Researcher: The target is a predicted transcriptional regulator from Oscillospiraceae: MDSSIGLRIREVRNRFGLSQTEFGKRLDVSRDVINNLELSRLKKDPGALLRLICKTYNVNYGWLMNGEGEMIAPDASQDLTIKIAKLLEGENETAKKVFQAFAAFSEEDWKTVKKFIDSLK

The starting minibinder is: MDFTEAELRALYKKFGIDPDAPGAAMRLDDAIPDVLEAAYGINAGNDPDIEFSPEKDREIVLRALEQ

Predicted starting complex, target first:
């Protein structure tokens, strides 16, 4: 485990103002697990726990692993990406067909849509 | 790693933390990794020959009260 990852986990915890116990509660792990993680002591791959941290605290995974970008994931674009992924993985076949149709639109098709929307006022 | 109430109070005093202030536990949890890192060395977590335990960590942290 890269020692820089442990330091960045501590930065996440401090950003939210949490003790190791409080931080671990949301992840369903003990204080000792968090302490070991921050000190880079986990010998086996902690990848599932690291992804859970990112999901739970809205942390950018690339930042956590490599220091790339910002600590907190971009809210608007990540929300849209998550919503699209859920749509495509779900069972709403009508919604999938509508999304597929829009994804096939050319730039000219979007210009036509814009004219229609503008006509509605 | 568990501390008694008396041990916690001594640790708060040692690290200059007001135990009744908001965030005291967070500040103690920031100091503890620093003490352990100073005792073991910065890359000790990657050393396959070192076996870590909450009990050993507790002893090291409490030893800091004597310094």
């Amino acid at each position: 485990m890269d020692s820089s990852i442990g330091l960045r986990i501590r930065e996440v915890r401090n950003r939210f103002g949490l003790s190791q116990t409080e931080f671990g509660k949301r992840l369903d792990v003990s204080r000792d697990v968090i302490n070991n993680l921050e000190l880079s002591r986990l010998k086996k791959d902690p990848g599932a726990l690291l992804r859970l941290i990112c999901k739970t605290y809205n942390v950018n995974y690339g930042w956590l692993m490599n220091g790339e970008g910002e600590m907190i994931a971009p809210d608007a674009s990540q929300d849209l990406t998550i919503k699209i992924a859920k749509l495509l993985e779900g069972e709403n076949e009508t919604a999938k067909k509508v999304f597929q149709a829009f994804a096939a639109f050319s730039e000219e098709d979007w210009k036509t849509v814009k004219k229609f929307i503008d006509s509605l006022k | 790693m568990d501390f008694t109430e008396a041990e916690l109070r001594a640790l708060y005093k040692k690290f200059g933390i007001d135990p009744d202030a908001p965030g005291a536990a967070m500040r103690l949890d920031d100091a503890i990794p620093d003490v352990l890192e100073a005792a073991y060395g910065i890359n000790a977590g990657n050393d396959p020959d070192i076996e870590f335990s909450p009990e050993k960590d507790r002893e090291i942290v409490l030893r800091a009260l004597e310094q």

Modeller: Everything said here about structures and binding comes from computational prediction, not measurement.

Researcher: Is a binder with M1->D, D30->N and P48->F predicted to outperform the starting design?

Modeller: No, it is predicted to do far worse, and the start is kept. Originally, the binder's M1 backbone hydrogen-bonds to target R31 and D32, D30 in helix 2 forms a salt bridge with target R13, and loop residue P48 grazes target K43. The variant has no reliable docked arrangement, so the cause is unclear.

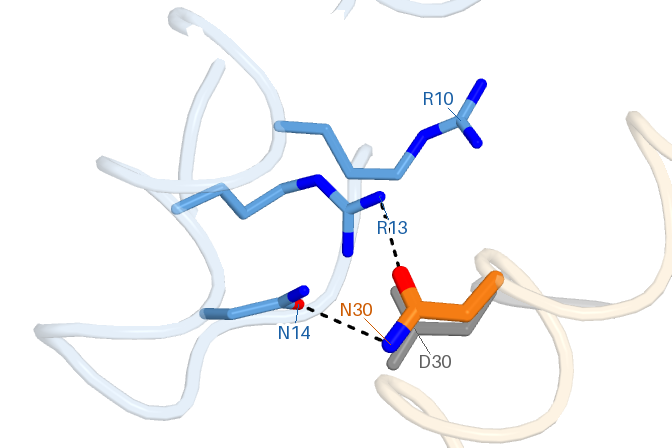
Binder D30->N with target R10, R13 and N14, showing the old side chain in gray, the new in orange and target residues in blue. Each close-up shows one of several predicted models, with close polar atoms joined by dashes; only those that persist from model to model count as bonds in the text.

Researcher: Which way, if any, would P33->I, E37->N and F52->L move binding?

Modeller: Sharply downward, as modelled. Before, binder P33 in helix 2 rests against target L39, E37 brushes it, and loop residue F52 lies against target R41. Afterwards the binder cannot be placed with confidence, and no single mutation can be blamed.

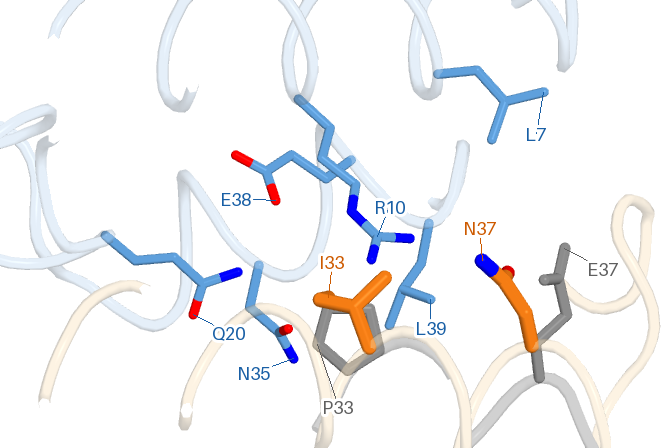
Binder P33->I and E37->N with target L7, R10, Q20, N35, E38 and L39.

Researcher: Gain, loss or no change from P33->N alone?

Modeller: A predicted gain, so it is carried forward. Asparagine keeps the contact with target L39 and adds hydrogen bonds to target R10 and E38, which proline's side chain cannot make. That probably explains the improvement. Binder M26, D30 and D57 also gain contacts with target N14, R10 and N35, respectively.

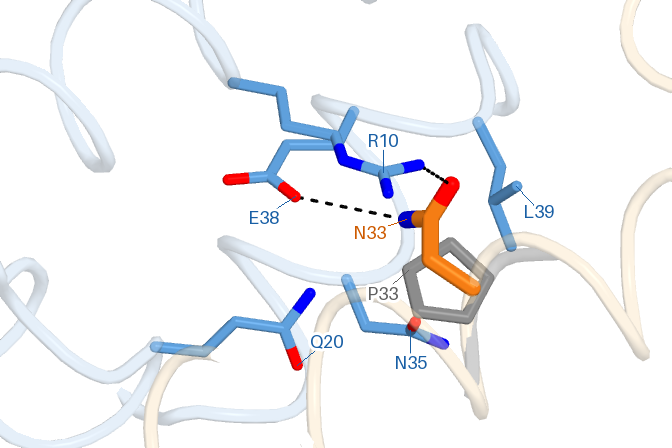
Binder P33->N with target R10, Q20, N35, E38 and L39.

Researcher: Does adding D30->N, E37->M and I42->P beat the best design so far?

Modeller: Yes, it is predicted to bind better, and all three are kept. Binder N30 gives up aspartate's salt bridges with target R10 and R13 but hydrogen-bonds to both, and to N14. M37 settles against target L39, plausibly a better partner for that leucine than glutamate. Loop residue P42 only skims target S3, where isoleucine packed, and binder N33 loses its bond to target E38. The credit cannot be divided, though D30->N evidently need not prevent docking.

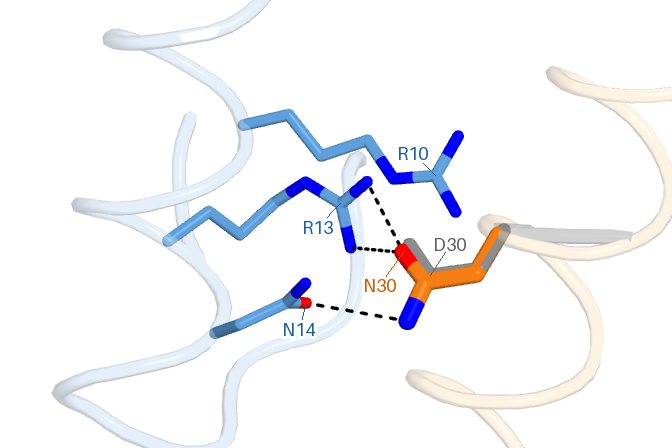
Binder D30->N with target R10, R13 and N14.

Researcher: Where would L8->E, M37->L and P54->A take binding?

Modeller: It is expected to stay put, so none is kept. Binder position 8, in helix 1, has no lasting target contact either way, and L37 meets target L39 as methionine does. A54 in helix 3 loosens proline's contact with target D32, and binder N33 leaves target L39. A new hydrogen bond from binder N46 to the target's M1 backbone may compensate.

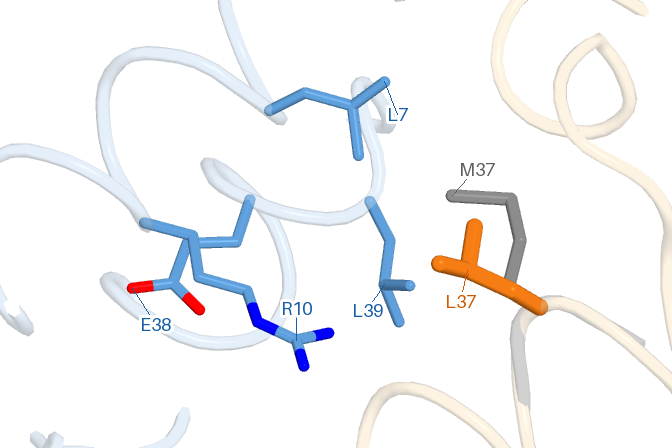
Binder M37->L with target L7, R10, E38 and L39.

Researcher: Gain, loss or no change from M1->Y, N30->W and F52->E?

Modeller: A large predicted loss, with no trustworthy placement of the binder. Tryptophan may be too bulky for N30's hydrogen-bonded site among target R10, R13 and N14. But glutamate also replaces the ring lying against target R41, and tyrosine alters the terminus bonded to target D32.

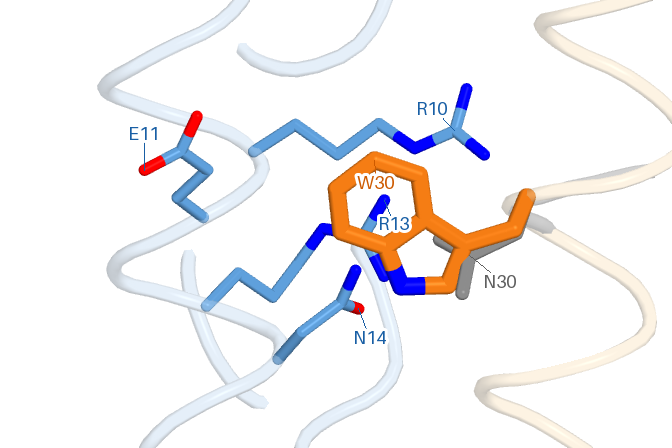
Binder N30->W, laid onto the earlier design's pose, with target R10, E11, R13 and N14.

Researcher: Would L36->K, G45->V and N46->Q outperform the best design so far?

Modeller: No, they are predicted to fall far short. In binder helix 2, K36 merely brushes target L39, where leucine packed, and a charge probably suits that hydrophobic spot poorly. In the loop, V45 gains packing against target S40 and R41, while Q46 loses a faint contact with target M1. Binder N33 trades target R10 for E38, and binder P54 and D57 lose target D32 and N35, respectively.

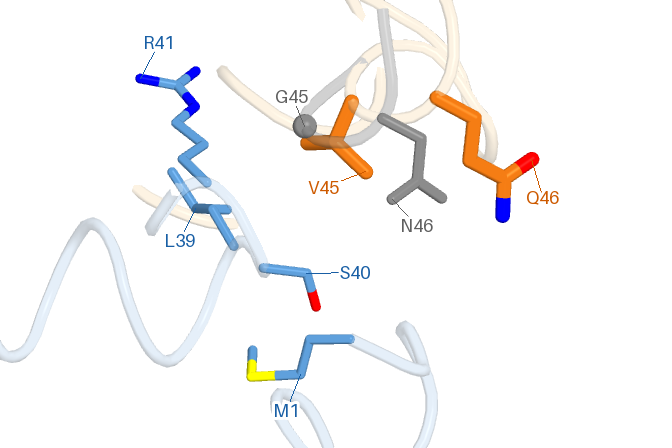
Binder G45->V and N46->Q with target M1, L39, S40 and R41.

Researcher: In what direction would D34->Y, P54->Q and D57->Q move binding?

Modeller: Far downward, by prediction. Two salt bridges disappear: binder D34 with target R10, and binder D57 in helix 3 with target R41. Y34 finds no stable partner, Q57 hydrogen-bonds to target N35 and N36, and Q54 still meets target D32. The lost charge pairing is a likely cause, though it is not isolated.

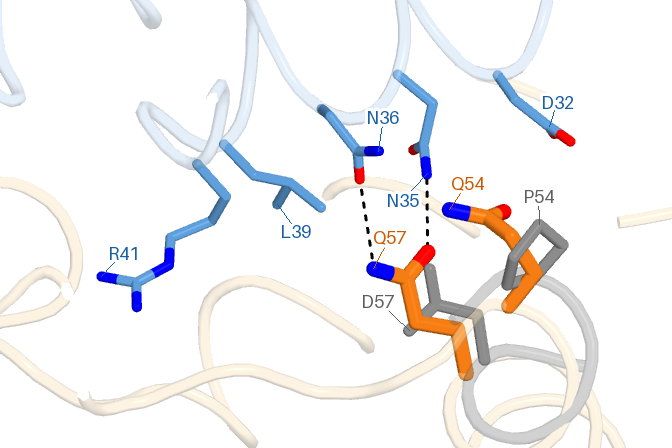
Binder D57->Q and P54->Q with target D32, N35, N36, L39 and R41.

Researcher: Gain, loss or no change from M1->I?

Modeller: A predicted loss. The binder's first residue keeps its backbone hydrogen bond to target D32, so the contacts do not explain the drop.

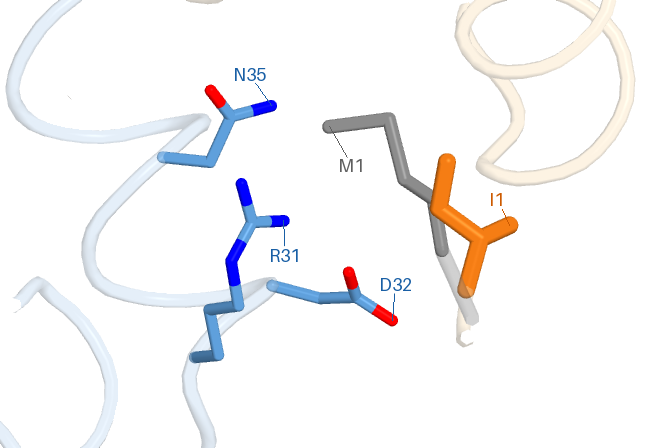
Binder M1->I with target R31, D32 and N35.

Researcher: Do I32->F, L36->M and P48->L improve on the best design so far?

Modeller: No, the variant is expected to underperform. Binder F32 in helix 2 still grazes target R31, M36 still meets target L39, and L48 still skims target K43. Binder N33 shifts its packing from target L39 to R10, but that offers no clear explanation.

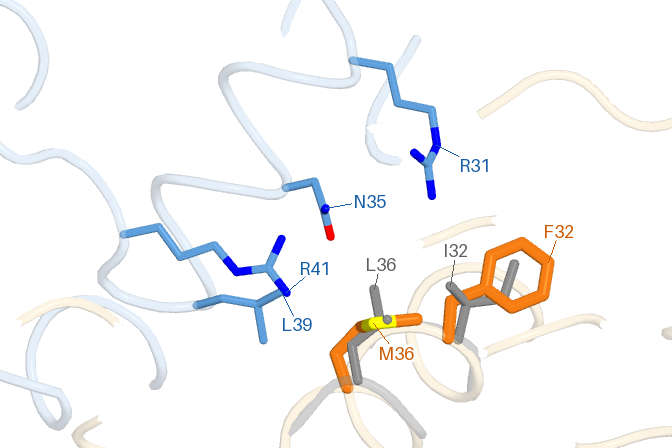
Binder L36->M and I32->F with target R31, N35, L39 and R41.

Researcher: Which way would D29->E send binding?

Modeller: Steeply downward, as computed. Binder D29 in helix 2 hydrogen-bonds to the target's Q20 backbone and pairs with target R31. Glutamate keeps the Q20 bond and touches target S19, but pairs with R13 instead. Binder P54 also loses target D32, and D57 loses target N35. The charge is unchanged, so the extra length probably disturbs the fit.

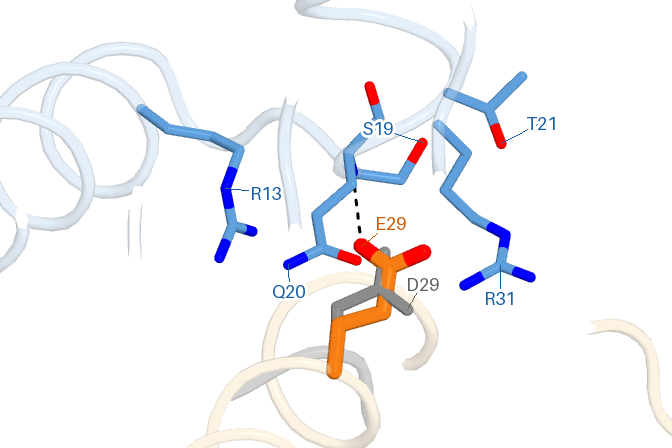
Binder D29->E with target R13, S19, Q20, T21 and R31.

Researcher: Gain, loss or no change from A25->S?

Modeller: No predicted change, and alanine stays. Either small residue in binder helix 2 makes only glancing contact with target S19, and the hydroxyl adds no hydrogen bond to the target.

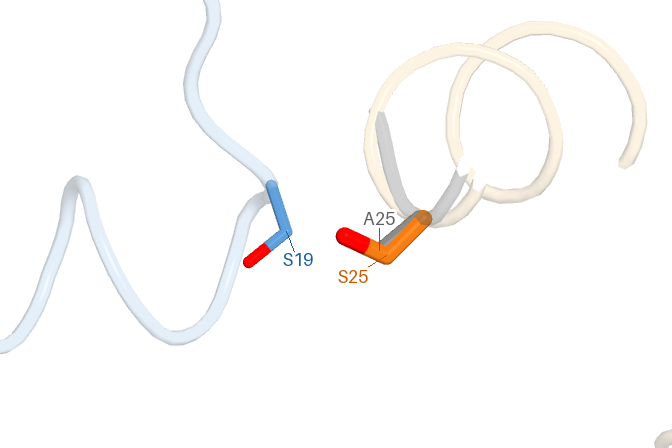
Binder A25->S with target S19.

Researcher: Does I32->V outperform the best design so far?

Modeller: No, it is modelled as on par and is not kept. Binder V32 grazes target R31 as isoleucine does, so the missing carbon seems to matter little. Binder Y40 gains contact with target R41 without evident benefit.

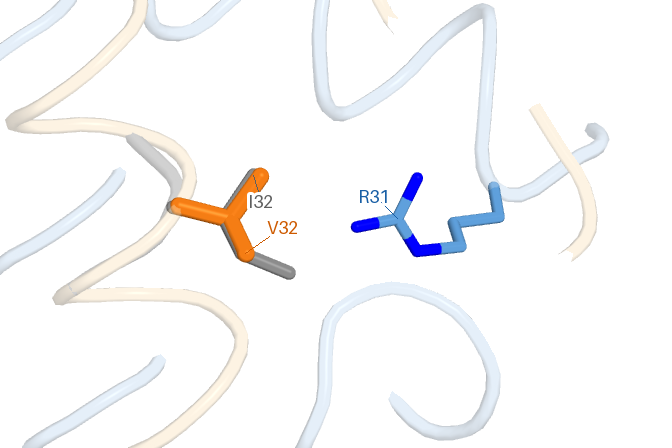
Binder I32->V with target R31.

Researcher: In what direction would I50->Y move binding?

Modeller: Downward, according to the prediction. This binder loop position goes from brushing target K43 to making a backbone hydrogen bond with it. An extra bond does not guarantee improvement, and the contacts leave the loss unexplained.

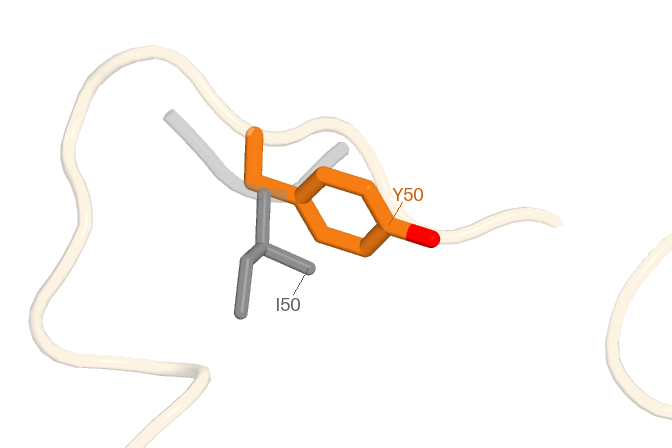
Binder I50->Y, with no target residue close enough to be drawn.

Researcher: Gain, loss or no change from I32->Y, D34->Q and I50->Y together?

Modeller: A large predicted loss. Binder Y32 reaches target N35 and Y50 only skims target K43, while Q34 loses aspartate's salt bridge with target R10. Binder N30 and D57 lose their hydrogen bonds to target R10 and N35, respectively. I50->Y is unfavorable alone, but the steeper fall here may reflect the weakened hold on R10.

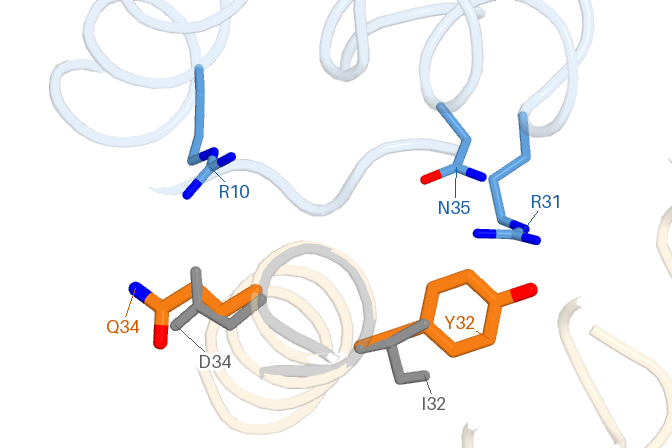
Binder I32->Y and D34->Q with target R10, R31 and N35.

Researcher: Does I32->S beat the best design so far?

Modeller: No, predicted performance is level, so isoleucine stays. Binder S32 loses the faint contact with target R31, which again suggests that this contact contributes little.

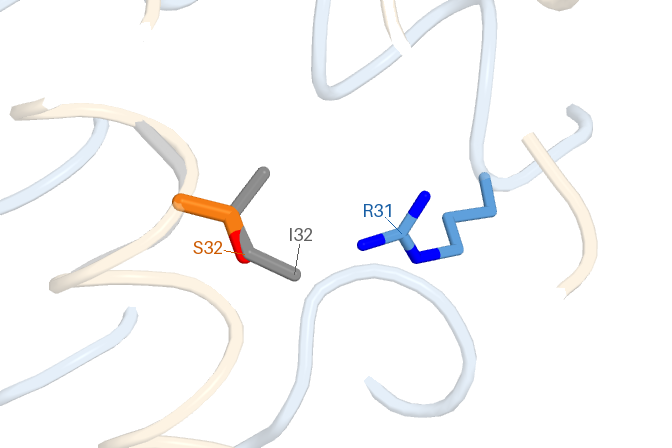
Binder I32->S with target R31.

Researcher: Which design is best overall?

Modeller: The one from step 4, carrying D30->N, P33->N, E37->M and I42->P. Its modelled interface is confident, and it is predicted to bind far better than the start.

Its sequence is: MDFTEAELRALYKKFGIDPDAPGAAMRLDNAINDVLMAAYGPNAGNDPDIEFSPEKDREIVLRALEQ

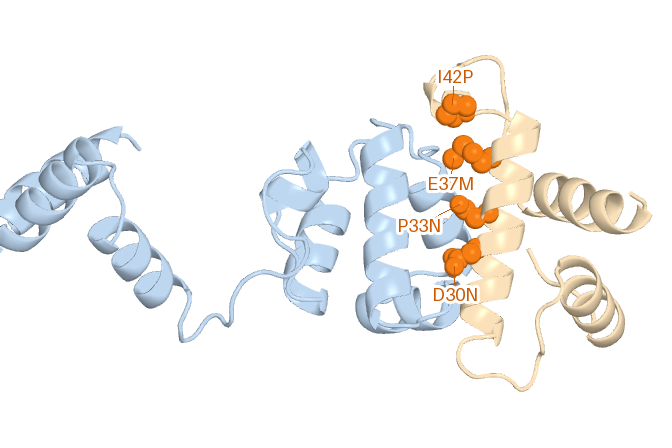
The final complex, with the target pale blue, the binder pale orange and side chains that differ from the start as orange spheres.

Researcher: What does this target want from a binder?

Modeller: The predictions favor a helix 2 that combines polar and hydrophobic contacts. Binder N30, N33 and D34 engage target R10, with N30 also bonding to R13 and N14. Binder L36 and M37 give target L39 hydrophobic partners, and M26 rests against target N14, G17 and L18. Outside that helix, binder F52 and D57 hold target R41, and P54 meets target D32.

The clearest single-mutation lessons are asparagine at binder position 33 and the short aspartate at 29, which pairs with target R31. Binder position 25 tolerates serine, and 32 tolerates valine or serine. The predictions argue against D29->E, M1->I and I50->Y. Less certainly, since these come only in combinations, they disfavor removing the acids at 34 and 57, adding bulk at 30, placing a charge at 36, or replacing F52.